Scientist: The target is Protein Ves from Roseobacteraceae: MPTPWKNGGGLTREIASHSNIDDIHWRLSIADVDRDGPFSCFPGLSRILTVIEGNGMTLHTDDATLSAQPHQPLAFAGDLPVTGRLIDGPVRNFNLIFDPQHVRPSVRLHQGPQTLNLAPADHAVHCLNGTVDLNGTTLNPGDTALITSGDIYMPDKTEIICVTL

The starting nanobody, numbered sequentially, is: QVQLVESGGGSVQPGESLRLSCQASGRIESLFSMAWYRQAPGKQRELVARILKSDALIYGDSAWGRFTISRDNTRNTVYLQMTSLNVEDTAVYYCNGDPNPDRDSDSGNGYWGRGTQVTVSS

Predicted structure:
């Protein structure tokens, strides 16, 4: 179920997560953001944010401005107070929020044509564009696969985001 | 060759849970994949979740964070655990079994059940 932000500037849908009773280990989500505003803080956690639709945004902190360019993962501390400013319209963000004491993840975007071989690990593969073959079955835009290994056959004009946890 | 029979559908209120079951007439461990699809009135059929023979899991947009697919090879049964149901989840849910990998096919080839109705209303 989509979760509206308190400031009314976005909606978040969780894709998948892993946690114990009191501690989140990691959470994947997609957020639709249609106005400037503050981001939620997640003390003790880290974030990797990727703009997957739209023209990007800037994240303003006390000390710096970070640039979230389309299709380029941006890592930052979860407790960093950040105000987001949209660049020319709304964005859709793919978010990984994680506890760095439990996981050391990577987030990578891949475009076809190519074949990827995923070494044994916990992977989440989210299809952004086109249709790819994952271990002999199709992955369509919006589908998310949770796998430990396998082959991804990517035709021309396809794109995925792969999280290794 | 394989018959699939869904059960567990019904009427529930928003926020409630349901577990769907799909009983197969043959050994599901010989199938390449098992899946749940759904079709709401006036909508196209969409993937909810898929489990491959390798135990890889694939979740469609509609299932993110709320639905879990699992299987029991000894009972030839596949399950869909649905939580936090809302009115948009109202649909006929179909079980699908695919005997072969097919890199070029759309999802949903193979064997199909007749479906089970899930209705979420306040």
């Amino acid at each position: 179920m989509p979760t509206p932000w308190k400031n009314g500037g976005g909606l978040t849908r969780e894709i998948a997560s892993h946690s114990n009773i009191d501690d989140i280990h990691w959470r994947l989500s997609i957020a639709d953001v249609d106005r400037d505003g503050p981001f939620s803080c997640f003390p003790g956690l880290s974030r990797i944010l990727t703009v997957i639709e739209g023209n990007g945004m800037t994240l303003h902190t006390d000390d710096a401005t970070l640039s979230a360019q389309p299709h380029q993962p941006l890592a930052f501390a979860g407790d960093l107070p950040v105000t987001g400013r949209l660049i020319d319209g709304p964005v859709r963000n793919f978010n990984l929020i994680f506890d760095p004491q439990h996981v050391r993840p990577s987030v990578r975007l891949h475009q076809g044509p190519q074949t990827l071989n995923l070494a044994p690990a916990d992977h989440a593969v989210h299809c952004l564009n086109g249709t790819v073959d994952l271990n002999g079955t199709t992955l369509n835009p919006g589908d998310t696969a949770l796998i430990t290994s396998g082959d991804i056959y990517m035709p021309d004009k396809t794109e995925i985001i792969c999280v290794t946890l | 060759q394989v018959q699939l029979v869904e059960s567990g559908g019904g009427s529930v209120q928003p926020g409630e849970s349901l577990r769907l079951s799909c009983q197969a007439s043959g050994r599901i461990e010989s199938l390449f994949s098992m899946a749940w699809y759904r079709q709401a009135p006036g909508k196209q059929r969409e993937l909810v979740a898929r489990i491959l023979k390798s135990d890889a899991l694939i979740y469609g947009d509609s299932a993110w964070g709320r639905f879990t697919i699992s299987r029991d090879n000894t009972r030839n049964t596949v399950y869909l655990q649905m939580t936090s149901l809302n009115v948009e989840d109202t649909a006929v849910y179909y079980c699908n079994g695919d005997p072969n990998p097919d890199r070029d096919s759309d999802s949903g080839n193979g064997y199909w059940g007749r479906g089970t109705q899930v209705t979420v209303s306040s």

Colleague: Every structure and effect here is computed, with nothing measured in a lab.

Scientist: Should I prioritize Y59Q with S107D?

Colleague: No, predicted binding falls sharply. In CDR2, Gln59 keeps tyrosine's backbone hydrogen bond to target Thr144, and CDR3 position 107 has no steady contact either way. Yet other contacts disappear, including binder Asp61's salt bridge to target Arg13. Either the missing ring or the added negative charge could be responsible.

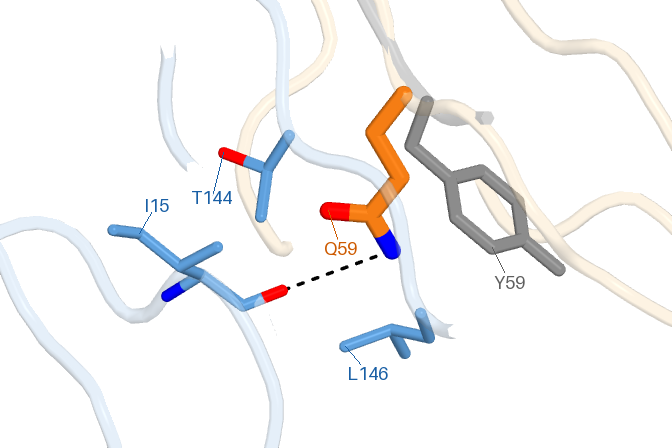
Y59Q beside target Ile15, Thr144 and Leu146, with the old side chain gray, the new orange and the target blue. Dashes in these pictures mark polar contacts in a single prediction; the text counts only contacts that most of the models share.

Scientist: Consider I58Y with D106H. Does the pair raise, lower or preserve binding?

Colleague: It greatly lowers predicted binding, leaving no reliable placement for the nanobody. Ile58 in CDR2 sits against target Leu139 and Ala145, while Asp106 in CDR3 only grazes target Thr138. Tyrosine may be too bulky for that hydrophobic patch.

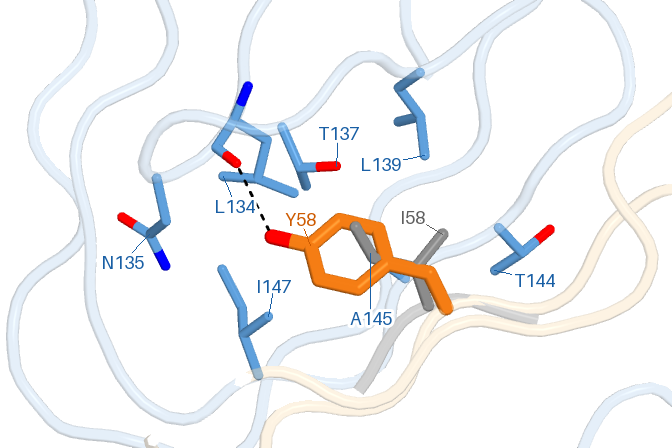
I58Y among target residues including Leu139 and Ala145.

Scientist: Does the I58T, P101Q variant lose affinity?

Colleague: Yes, the predicted loss is large, and its position is uncertain. Threonine is branched like isoleucine but smaller and polar, so it probably covers target Leu139 and Ala145 poorly. Replacing Pro101, which brushes target Gly136, could also loosen CDR3.

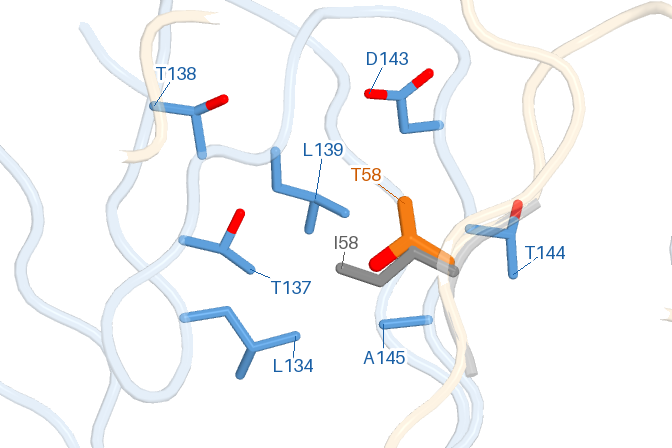
I58T laid onto the earlier pose, near target Leu139 and Ala145.

Scientist: Is F32S with P101Q likely to gain or lose affinity?

Colleague: Likely to lose a great deal, with no dependable complex predicted. Phe32 in CDR1 rests on target Gly136, where the lack of a side chain lets a ring approach the backbone. Serine offers little surface for that, though P101Q may share the blame.

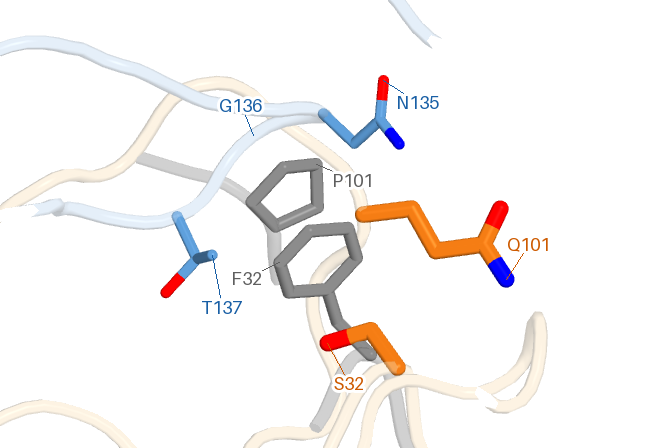
F32S and P101Q near target Asn135, Gly136 and Thr137.

Scientist: Before I order S54L with D102S, does it hurt binding?

Colleague: Yes, predicted binding suffers. CDR2 position 54 has no steady contact before or after, and Ser102 in CDR3 keeps aspartate's backbone hydrogen bond to target Gly136. The contacts don't explain the drop.

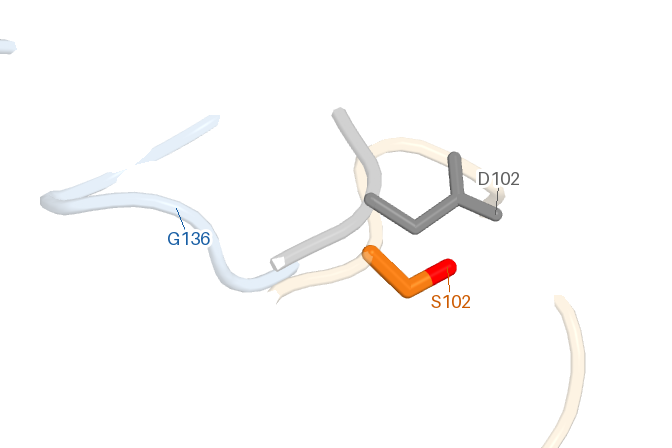
D102S beside target Gly136.

Scientist: Does binding survive Y59D with R103I intact?

Colleague: No, it is predicted to weaken severely, and the docking becomes uncertain. Arg103 in CDR3 lies against target Asp133 and forms a salt bridge that isoleucine cannot make. Position 59 also trades its ring for a charge beside target Thr144. Either could be costly.

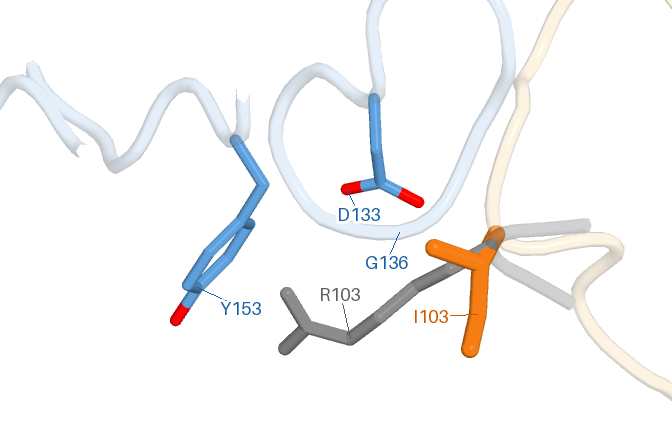
R103I laid onto the earlier pose, near target Asp133, Gly136 and Tyr153.

Scientist: Should I prioritize D98Q with S107R?

Colleague: Yes, predicted binding rises, and this replaces the starting sequence as the working design. Neither CDR3 position has a steady target contact before or after, so contacts offer no explanation. Removing an acid and adding a base might suit this acid-rich target, or might alter the loop's shape.

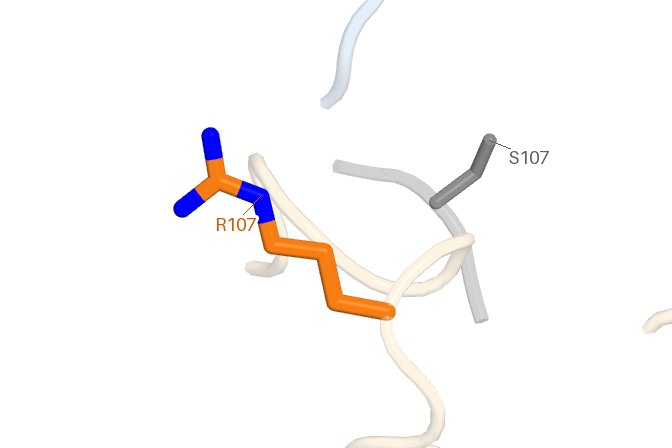
S107R with the old binder laid onto the new pose and no target residue close enough to draw.

Scientist: What does L52M with L57F do to binding?

Colleague: It lowers predicted binding steeply, with no trustworthy arrangement. In CDR2, Leu52 leans on target Thr137, and Leu57 makes a backbone hydrogen bond with target Leu146. Flexible methionine may fit less snugly, or the larger ring may disturb that backbone pairing.

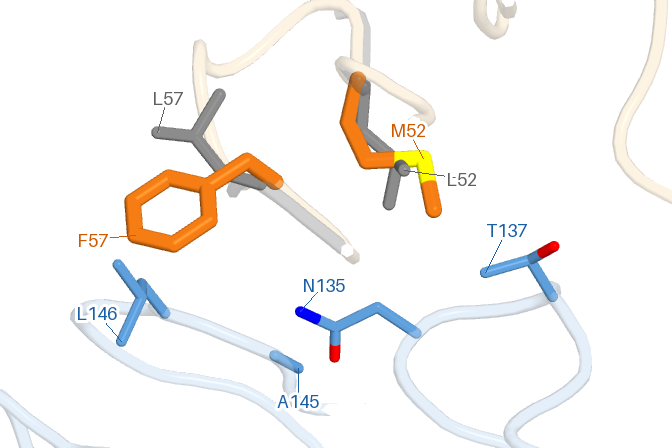
L52M and L57F laid onto the earlier pose, near target Thr137 and Leu146.

Scientist: Does the R50I, Y59V variant lose affinity?

Colleague: Yes, heavily in the prediction, which cannot place it reliably. Arg50 in CDR2 only skims target Thr137, while Tyr59 pairs backbones with target Thr144. Valine generally suits such strand pairing, so the missing ring may matter, though so may the lost arginine.

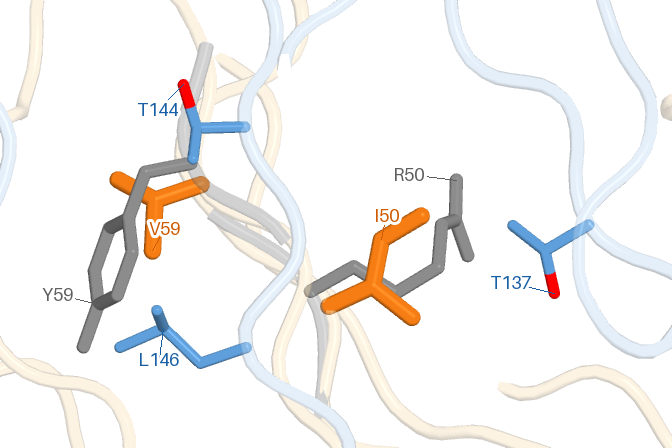
R50I and Y59V near target Thr137, Thr144 and Leu146.

Scientist: Would L57P with Y59F gain or lose affinity?

Colleague: It is expected to lose a lot. Both positions keep backbone hydrogen bonds, to target Leu146 and Thr144 respectively, and both now press against Leu146, but the binder shifts. Proline lacks an amide hydrogen and restricts the backbone, so it may distort the pairing despite the added contacts.

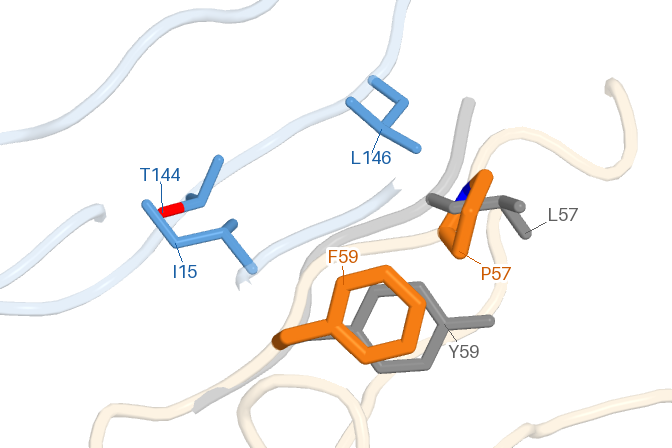
L57P and Y59F near target Ile15, Thr144 and Leu146.

Scientist: Before I order F32L, L57R and D106E together, do they hurt binding?

Colleague: Yes, predicted binding suffers badly. Leu32 loses the ring's contact with target Gly136, and Glu106 loses aspartate's faint touch on target Asn140. Arg57 keeps the backbone bond but puts a charge by hydrophobic target Leu146. Binder Arg50 settles against target Thr137, apparently without compensating.

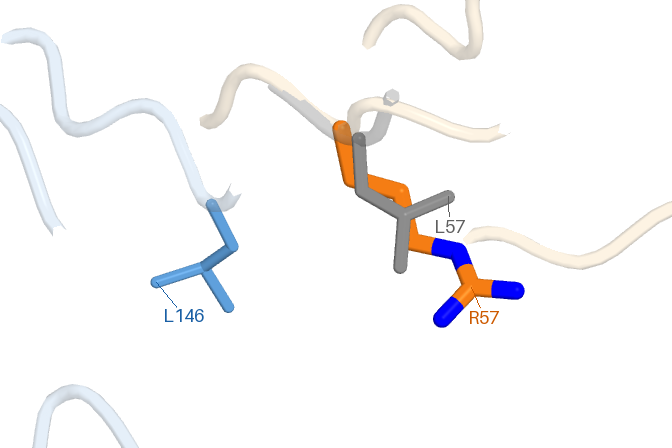
L57R beside target Leu146.

Scientist: Does binding survive A56G with N100R?

Colleague: Yes, it is predicted to improve, and both join the working design. Ala56 in CDR2 rested on target Ile147, whereas glycine only brushes Leu146 and Ile147. CDR3 position 100 has no steady contact either way. However, binder Asp102 gains contact with target Thr137 and a hydrogen bond to Thr138's backbone. Either substitution might let the loops settle better.

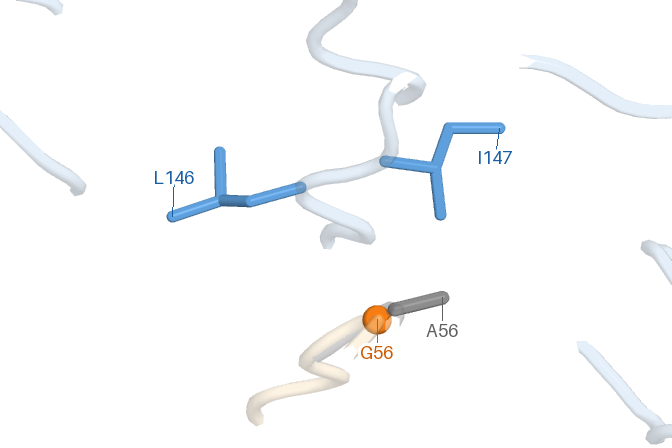
A56G beside target Leu146 and Ile147.

Scientist: Should I prioritize L57I with Y59N?

Colleague: No, predicted binding falls. Both backbone bonds to target Leu146 and Thr144 persist, but binder Leu52 loses contact with target Thr137. Isoleucine is the milder change, so I suspect the missing ring at 59, though this step doesn't separate them.

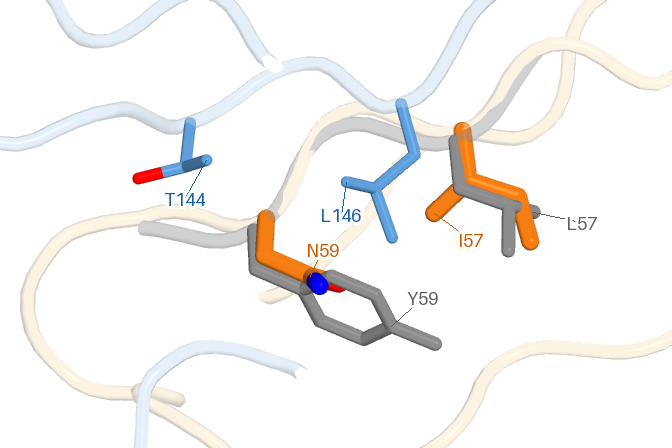
L57I and Y59N near target Thr144 and Leu146.

Scientist: Consider G56H with P101F. Which way does binding move?

Colleague: Far down in the prediction, and the complex becomes uncertain. Gly56 lies just against target Leu146 and Ile147, and Pro101 now rests on target Gly136. Large rings may crowd either spot.

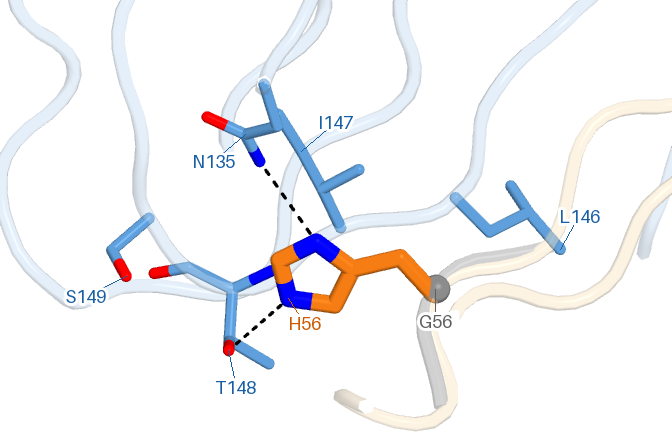
G56H among target residues including Leu146 and Ile147.

Scientist: Does the L57V, Y59F, P101S variant lose affinity?

Colleague: No, it gains predicted affinity, and all three enter the working design. Val57 and Phe59 keep their backbone bonds and add nonpolar contact with target Leu146. Ser101 exchanges proline's packing for a hydrogen bond to target Gly136's backbone. Binder Gly65 also bonds backbones with target Ile15, and binder Arg103 reaches Gly136. No substitution can take sole credit, but Y59F is tolerable here, which points toward proline as the trouble in L57P with Y59F.

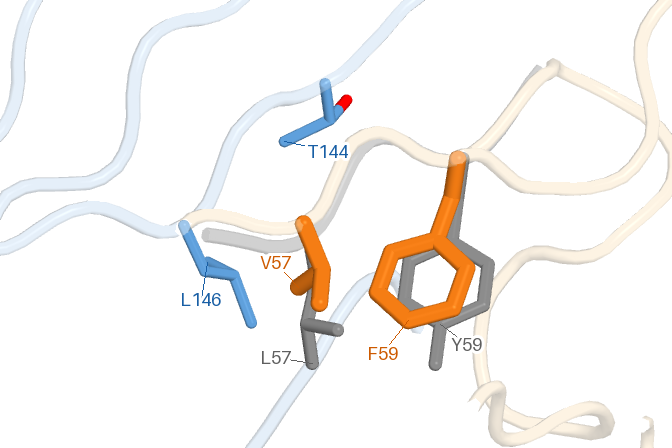
L57V and Y59F near target Thr144 and Leu146.

Scientist: Is L52T with R103T likely to gain or lose affinity?

Colleague: Likely to lose much of it, by prediction. Arg103 lies across target Asp133, Asn135, Gly136 and Tyr153, forming salt bridges with Asp133 and Asp151. Short, neutral Thr103 merely grazes Asp133 and Gly136, and Thr52 keeps little of leucine's contact with target Thr137. Binder Val57 also loses its packing, and Ser101 trades its hydrogen bond for simple contact. The lost salt bridges are probably a major cost.

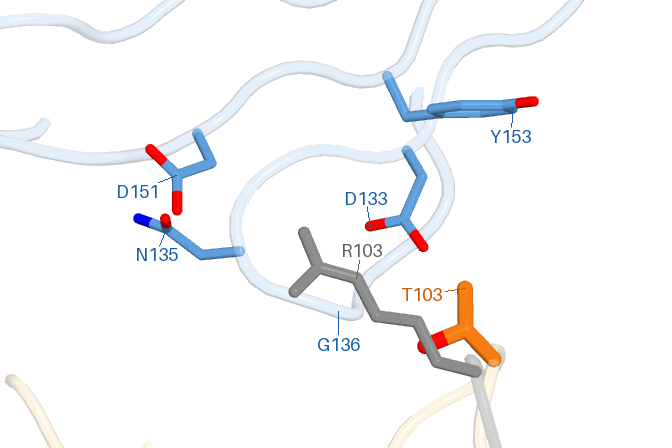
R103T near target Asp133, Asn135, Gly136, Asp151 and Tyr153.

Scientist: Which design comes out best?

Colleague: The working design with A56G, L57V, Y59F, D98Q, N100R, P101S and S107R. Its predicted binding is far better than the start's, and its interface is confidently modelled. Its sequence is: QVQLVESGGGSVQPGESLRLSCQASGRIESLFSMAWYRQAPGKQRELVARILKSDGVIFGDSAWGRFTISRDNTRNTVYLQMTSLNVEDTAVYYCNGQPRSDRDSDRGNGYWGRGTQVTVSS

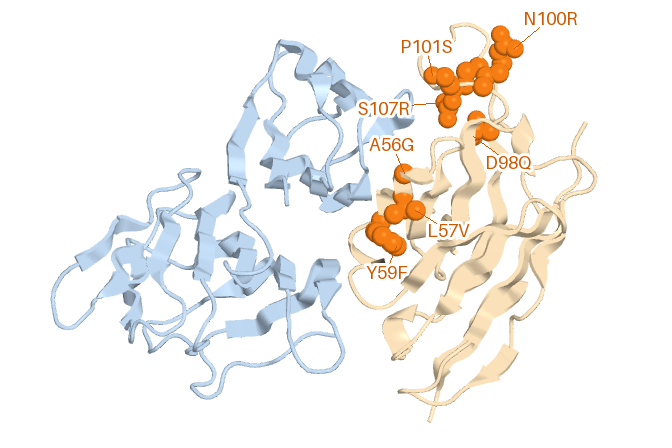
The whole final complex, with the target pale blue, the binder pale orange and side chains that differ from the start as orange spheres.

Scientist: What does this target want from a binder?

Colleague: The predictions favor a CDR2 that pairs backbones with target Thr144 and Leu146, with an aromatic ring at binder 59, an aliphatic side chain such as valine at 57, isoleucine at 58 over target Leu139 and Ala145, and something small at 56.

Around target Gly136 to Thr138, they favor binder Phe32, Arg50 and Leu52 for packing, and Ser101 and Asp102 for hydrogen bonds. Binder Arg103 supplies the long, positive side chain for target Asp133 and Asp151, and extra positive charge elsewhere in CDR3 may help.

The framework contributes too, although it is never varied. Binder Asp61 pairs with target Arg13, Gly65 bonds with Ile15, and Trp64 lies against Arg13, Ile15, Ile30, His126 and Gly142.

Since substitutions always come in groups, the cautions are inferences: avoid rings at 56, 57, 58 or 101, proline or charge at 57, a polar residue at 58, and losing the rings at 32 and 59 or the arginine at 103.